Side-chain swaps in a nanobody against a bacterial helix-turn-helix protein

The starting design is a nanobody (VHH) modelled against a bacterial HTH cro/C1-type domain-containing protein, possibly just one domain of it. Every structure and effect here is predicted, and none rests on a binding measurement.

Target: MKSLPNIHPGEVLLEEFIVPLGISQNALARATGVPPRRINEIVLGKRSVTADTAVRLAAALGTSERFWLGLQADYDLEEAHRALGPAVDRIARIAA

Starting nanobody: QVQLVESGGGLVQAGGTLKLSCAASGSSVRYLLQAWYRQAPGKQRELVASINFKRKIDYADSVKGRFTISKDNAENTLYLRMNSLKPEDTAVYYCKAKAIVSGDAYYYWGQGTQVTVSS

Predicted starting complex, target first:
Amino acid sequence: MKSLPNIHPGEVLLEEFIVPLGISQNALARATGVPPRRINEIVLGKRSVTADTAVRLAAALGTSERFWLGLQADYDLEEAHRALGPAVDRIARIAA
Amino acid sequence: QVQLVESGGGLVQAGGTLKLSCAASGSSVRYLLQAWYRQAPGKQRELVASINFKRKIDYADSVKGRFTISKDNAENTLYLRMNSLKPEDTAVYYCKAKAIVSGDAYYYWGQGTQVTVSS
Repeated sequence: MKSLPNIHPGEVLLEEFIVPLGISQNALARATGVPPRRINEIVLGKRSVTADTAVRLAAALGTSERFWLGLQADYDLEEAHRALGPAVDRIARIAA
Repeated sequence: QVQLVESGGGLVQAGGTLKLSCAASGSSVRYLLQAWYRQAPGKQRELVASINFKRKIDYADSVKGRFTISKDNAENTLYLRMNSLKPEDTAVYYCKAKAIVSGDAYYYWGQGTQVTVSS
């Protein structure tokens, strides 16, 4: 069975915000007050968007804070499902 | 407020062709991921094809070489061209999208369109 492709928040940050706005990663780092390495690692899919980063990105880019956290949560849940595979179906519901 | 609306379903003979469409109504929408699913009677809904915002396309093995997902950027319409249809392709077909609306990302489902392939 095929699952939907996973989308890291960094792909969305790069392709839907940084590139269309015509700004550099360094410019975004300055605007958000974070080290440039943090922006770069998120864009490359090597670093998660934390709540701190989500608040900063929302302020700078005009999204909600939940936009970034939601993308990260969706990514993390999909990765967890892929890693667990059928094992999740074998987890018994705890009886009340 | 976004609604996805599928069209193009119907009855077709085995070996035939259909083209499904899915369009959004309402607000302006920026898609991150679009997909076609199907659900045959008594079965779970299954992924058929997907296309993401970077135009990476994936197909279920059961439809590779027969089905083609595409979209028209100008009208923001998603398509599924289904060739060499088999009775096993009989199902309700749904579009699904992950899209940015008013600064937030949400998943949306269409209502479905029936495809029936007779032998």

Numbering is sequential along each chain, with no antibody scheme. Nanobody L33, L47 and K96 lie against the target's N-terminal loop, around L4. Nanobody R30, L32 and F53 meet the target helix carrying E11, V12, E15 and E16, while CDR3 reaches target S64, F67 and D74. All swaps are in the nanobody, and each variant is made from and compared with the template, the best design so far.

1. What does L32S/K98E do? L32, in CDR1, rests on target V12, and K98, in CDR3, forms a salt bridge with target D74. Prediction: The variant is less likely to bind, by the model, and has no reliable pose. Serine offers less nonpolar surface and glutamate could repel D74, so either swap may be responsible.

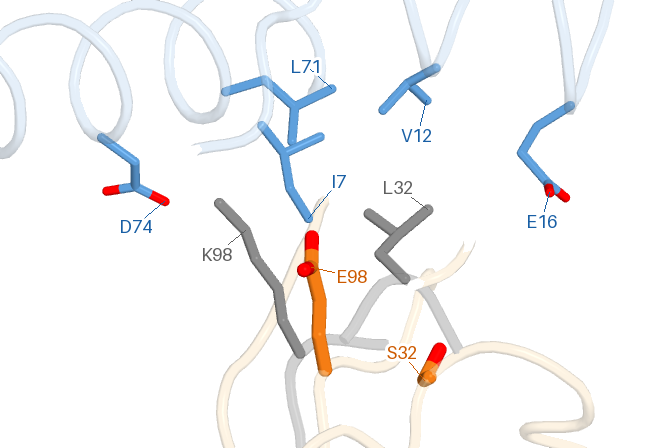
L32S/K98E laid onto the template's pose near target V12 and D74, with old side chains gray, new ones orange and target residues blue. Here and below, any dashes link polar atoms that lie close in one sampled model; a bond that most other predictions lack is treated as absent in the text.

2. How does L32H fare? It puts a polar ring in place of the leucine touching target V12. Prediction: Predicted affinity is lower, and the nanobody's placement is uncertain. Histidine's shape or polarity probably suits the valine poorly.

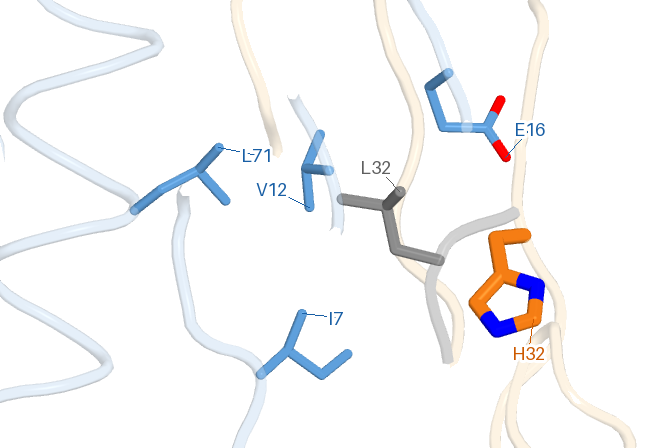
L32H laid onto the template's pose, with target I7, V12, E16 and L71.

3. What about L32K/K98R? The leucine on target V12 gains a charge, and the lysine paired with target D74 keeps one. Prediction: This variant underperforms in silico, with no dependable pose. A charge against valine may be costly, but the two swaps cannot be separated.

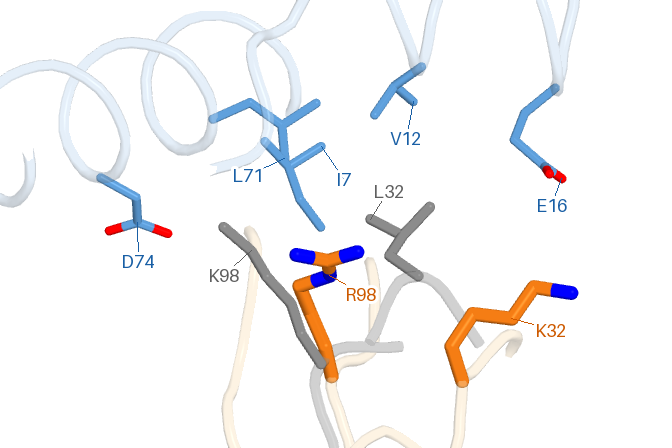
L32K/K98R laid onto the template's pose near target V12, E16 and D74.

4. What follows from Y31F? Y31, in CDR1, has no lasting contact with the target. Prediction: Predicted affinity is about the same, and the template stays. F31 makes no stable contact either, so the hydroxyl seems unimportant.

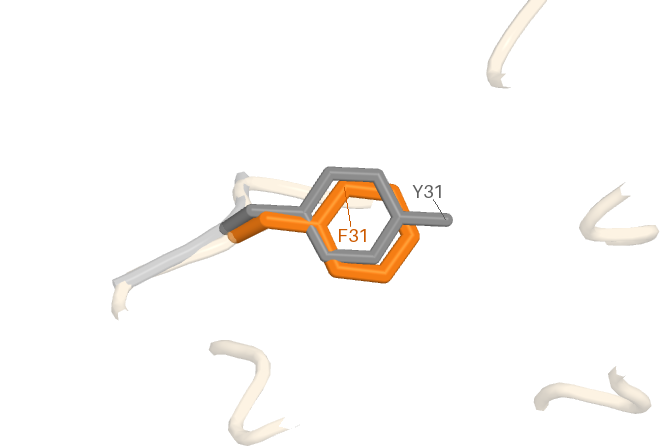
Y31F, with no target residue close enough to draw.

5. How does L32F compare? The contact with target V12 passes from leucine to a nonpolar ring. Prediction: The swap is expected to hurt, and the pose is unresolved. Hydrophobicity alone seems insufficient here, which suggests that shape matters.

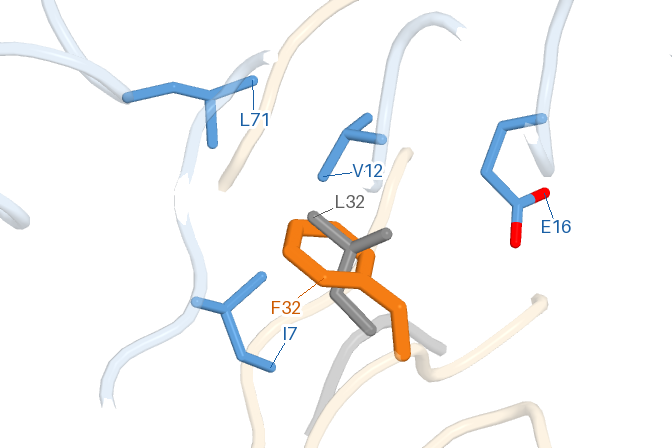
L32F with target I7, V12, E16 and L71.

6. What does G103R do? G103, in CDR3, makes a backbone-to-backbone hydrogen bond with target S64. Prediction: The variant performs about equally in silico and is not kept. R103 retains that bond, adds hydrogen bonds to target S64 and the backbones of G62 and T63, and leans on T63. Nanobody K98 and Y107 settle against target D74, but R30 loses its hydrogen bond to the backbone of target E16. The gains and the loss may cancel.

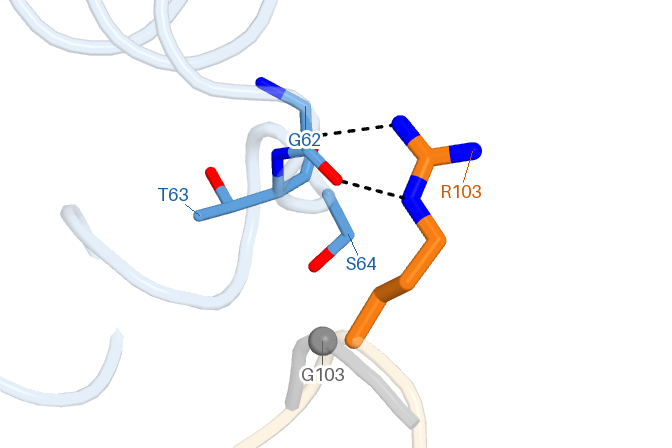
G103R with target G62, T63 and S64.

7. And L32W? The largest side chain replaces the leucine on target V12. Prediction: Predicted affinity decreases, and the model finds no convincing pose. As with histidine and phenylalanine, a rigid ring may not fit this space.

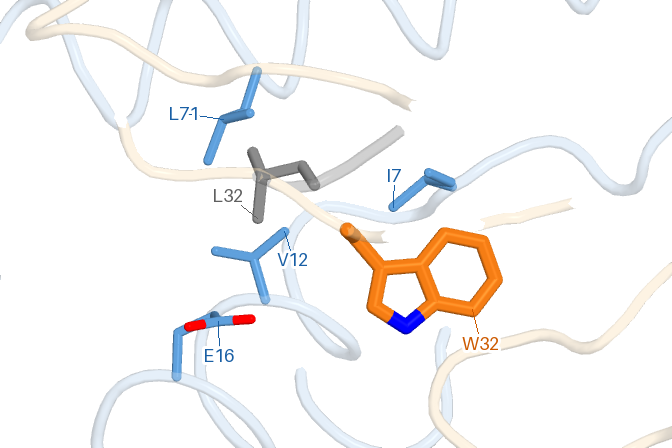
L32W with target I7, V12, E16 and L71.

8. What comes of F53Y/I100V? F53, in CDR2, spans target I7, E11, V12, E15 and E16, while I100, in CDR3, touches target F67. Prediction: By the model, binding is less likely and the pose is in doubt. The added hydroxyl may crowd the site, or the shorter valine may leave a gap.

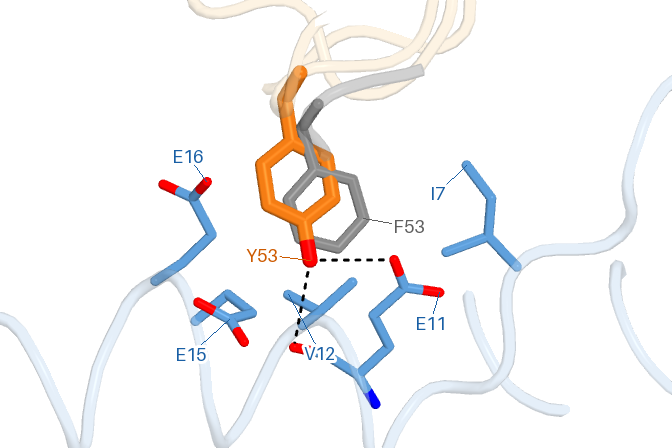
F53Y with target I7, E11, V12, E15 and E16.

9. How does S50T/K96R fare? S50, in CDR2, only grazes target L4 and P5, and K96, in CDR3, lies against L4. Prediction: Little changes in predicted affinity, so the template stays. T50 sits against P5 while R96 eases away from L4, perhaps an even trade.

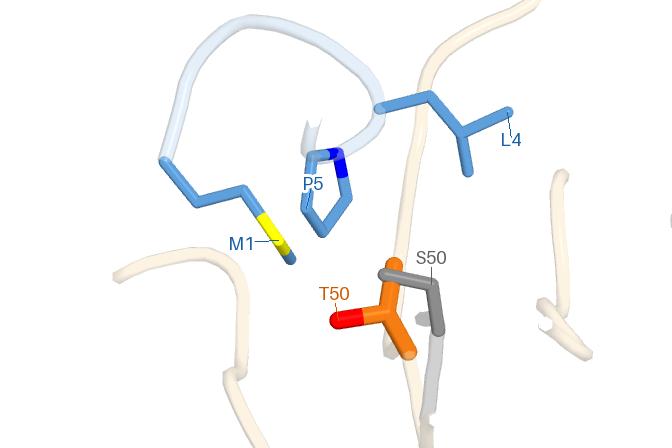
S50T with target M1, L4 and P5.

10. What does S50Y/A105L do? S50 skims target L4 and P5, and A105, in CDR3, touches target F67. Prediction: The variant outperforms in silico and becomes the template. Y50 covers L4 and P5, and L105 extends across target F67, G70 and L71. Nanobody Y107 gains a hydrogen bond and close contact with target D74, while K96 leaves L4. Both larger side chains plausibly bury more nonpolar surface, though their shares are unknown.

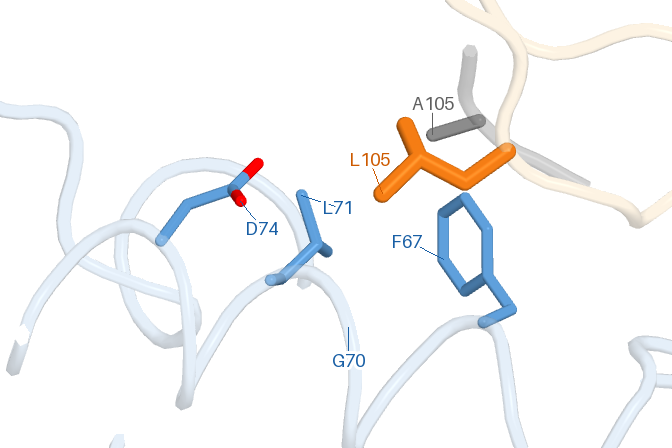
A105L with target F67, G70, L71 and D74.

11. What about G103M/L105V? G103 has its backbone bond to target S64, and L105 covers target F67, G70 and L71. Prediction: Predicted affinity is lower. M103 touches target F17 and T63 but lacks the S64 bond, and V105 no longer reaches G70. Either loss could outweigh the new contacts.

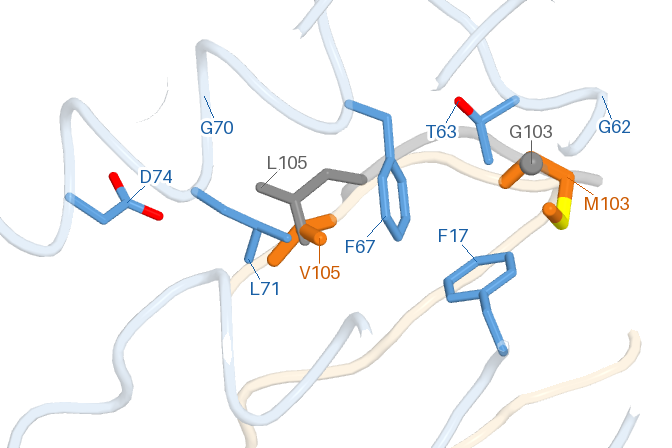
G103M/L105V with target F17, T63, F67, G70 and L71.

12. How does L32M/I100L compare? In this template L32 touches target V12 and E16, and I100 rests on target F67. Prediction: The pair is expected to hurt greatly, and no reliable pose emerges. Both swaps keep a nonpolar side chain of similar size, so at least one site seems sensitive to exact shape.

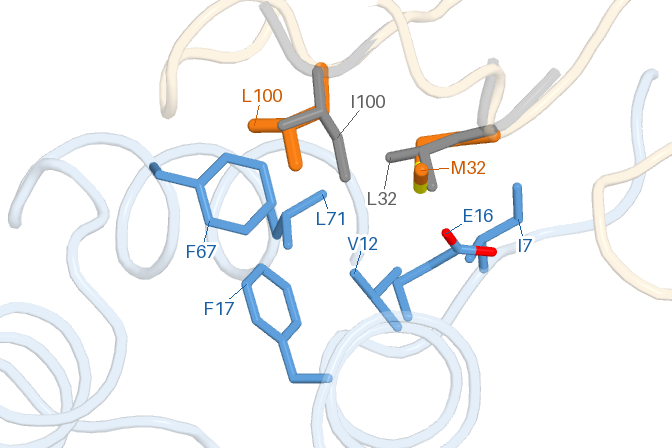
L32M/I100L with target V12, E16, F17 and F67.

13. What follows from R30G/L32D? R30, in CDR1, forms a salt bridge with target E16 and a hydrogen bond to its backbone, while L32 touches target V12 and E16. Prediction: The variant is far less likely to bind, by the model, and its placement is unclear. Removing a positive charge and adding a negative one beside E16 could both contribute.

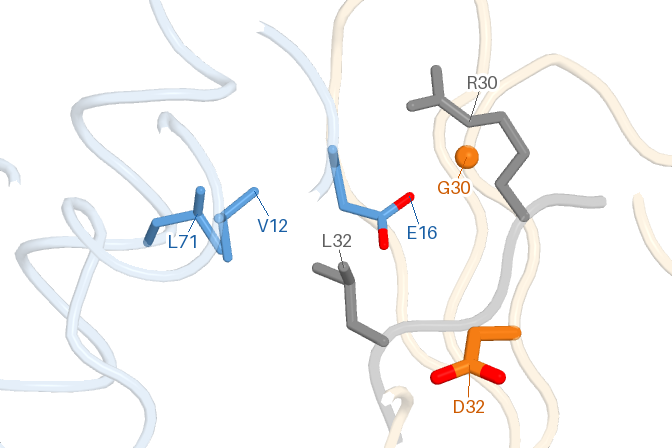
R30G/L32D laid onto the template's pose, with target V12, E16 and L71.

14. What does L32Y/F53Y do? L32 and F53 both touch target V12 and E16, with F53 also reaching I7, E11 and E15. Prediction: Predicted affinity decreases sharply, with no settled pose. A ring at 32 could explain this, as in earlier variants, leaving the effect of Y53 unknown.

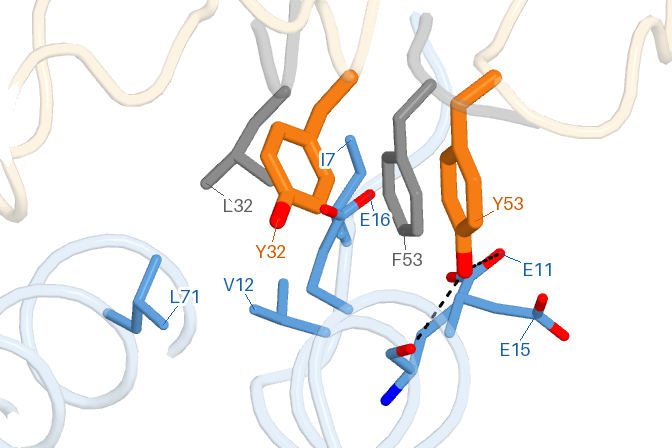
L32Y/F53Y with target I7, E11, V12, E15 and E16.

15. How does L33N/Y107G fare? L33, in CDR1, here rests on target L4 and P5, while Y107, in CDR3, lies against target D74 and hydrogen-bonds to it. Prediction: The variant underperforms badly in silico, and its pose is uncertain. A polar amide at a nonpolar patch and the missing tyrosine are both plausible causes.

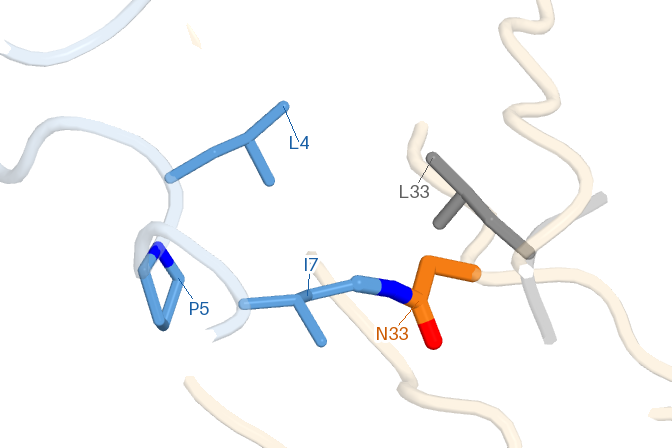
L33N with target L4, P5 and I7.

16. What comes of L33I/N52T? L33 touches target L4 and P5, and N52, in CDR2, only brushes P5. Prediction: Predicted affinity is much higher, and this becomes the template. I33 contacts target L4 and I7, while T52 still only brushes P5. Branching close to the backbone may improve the fit or steady the loops, but these modest contact changes do not explain so large a gain.

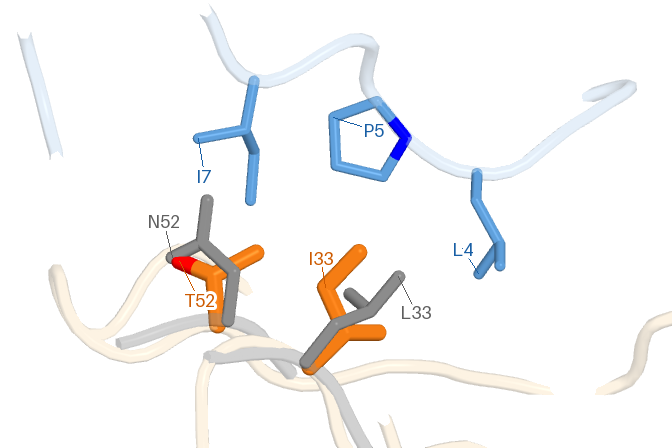
L33I/N52T with target L4, P5 and I7.

17. What about Y31F/Y50S? Y31 stays clear of the target, while Y50 now covers target M1, L4 and P5. Prediction: Together the swaps are expected to hurt. F31 still makes no steady contact, and S50 merely skims L4 and P5. Nanobody T52 gains contact with target I7, but Y107 no longer rests against target D74. Since Y31F alone was neutral in an earlier template, losing the ring at 50 is the likelier cause.

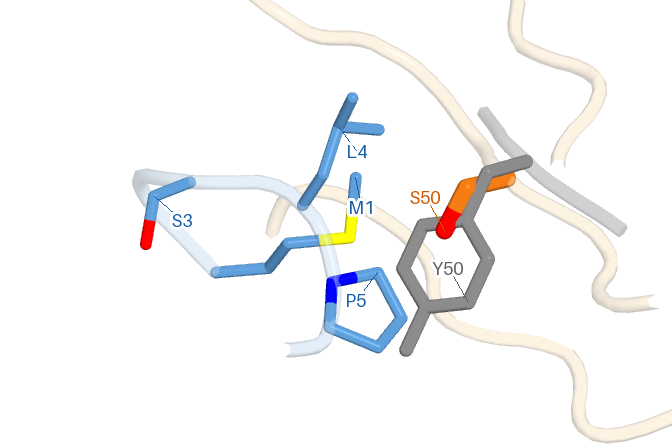
Y50S with target M1, S3, L4 and P5.

18. How does K54N/D104R compare? K54, in CDR2, forms a salt bridge with target E11 and touches E15, while D104, in CDR3, hydrogen-bonds to target S64. Prediction: Predicted affinity decreases. N54 hydrogen-bonds to both glutamates, and R104 finds no stable partner. Nanobody K56 takes up a salt bridge with E11, and I33 and K96 gain contacts with target P5 and L4, respectively. However, nanobody G103 and R30 lose their hydrogen bonds to the backbones of target S64 and E16, and L32 leaves target V12. These scattered losses probably outweigh the gains.

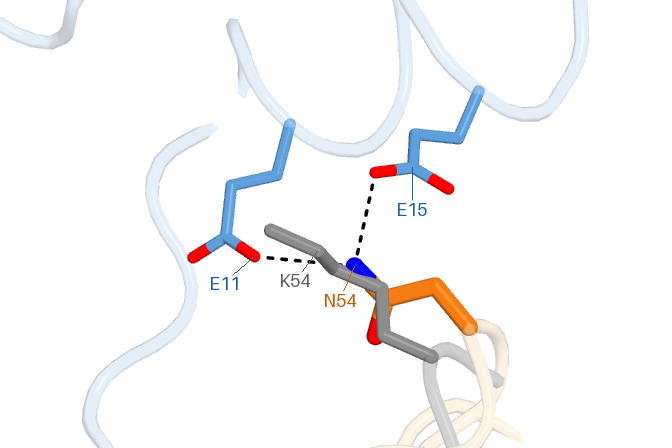
K54N with target E11 and E15.

19. What does Y106G do? Y106, in CDR3, makes no lasting target contact. Prediction: Predicted affinity increases, and the swap is kept. G106 stays off the target too, but nanobody I100 gains contact with target F17. The effect seems indirect, with glycine perhaps letting CDR3 settle closer.

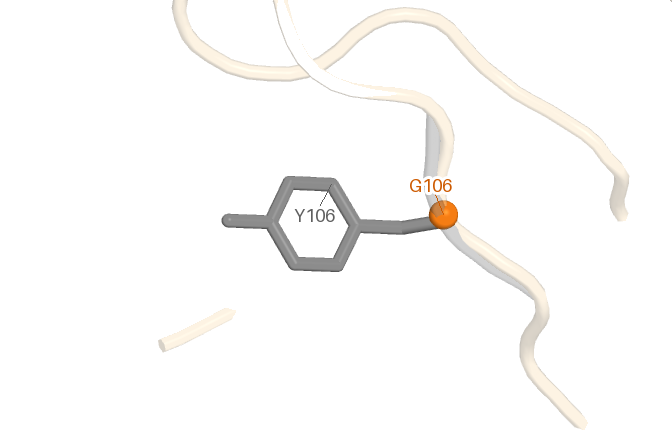
Y106G, with no target residue close enough to draw.

The best design overall carries L33I/S50Y/N52T/A105L/Y106G. It far outperforms the start in silico, and its interface is modelled with confidence.

Final nanobody: QVQLVESGGGLVQAGGTLKLSCAASGSSVRYLIQAWYRQAPGKQRELVAYITFKRKIDYADSVKGRFTISKDNAENTLYLRMNSLKPEDTAVYYCKAKAIVSGDLGYYWGQGTQVTVSS

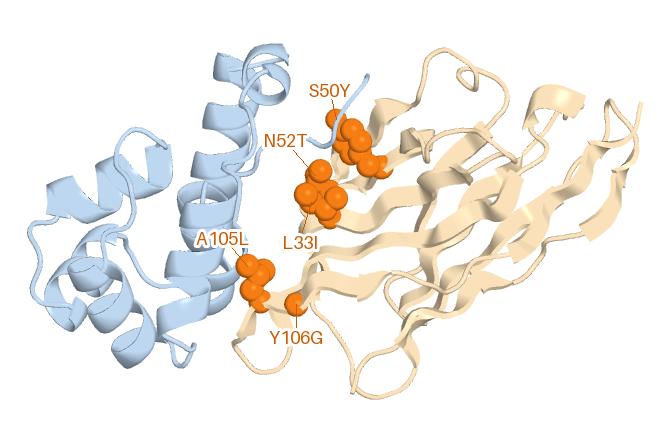
The final complex, with the target pale blue, the nanobody pale orange and side chains that differ from the start as orange spheres.

For this target, the predictions favor closely fitted nonpolar side chains on three patches. At the target's N-terminal loop, they favor nanobody I33 against L4 and I7, introduced together with T52, and a broad ring at 50 over M1, L4 and P5, alongside framework L47. Around target V12, they favor keeping nanobody L32 and F53. At target F67, they favor nanobody I100 and L105, with glycine at the neighboring position 106.

Polar partners complete the modelled interface. Nanobody R30, K54 and K98 supply positive charges for target E16, E11 and D74, respectively. Nanobody Y107 also hydrogen-bonds to D74, while D104 and the backbone of G103 hold target S64.

The predictions argue most clearly against replacing nanobody L32, especially with a ring. They also discourage shrinking positions 50, 100, 105 or 107, making 33 polar, adding a hydroxyl at 53, and giving up the salt bridges or the bonds to target S64, although that evidence comes from paired swaps.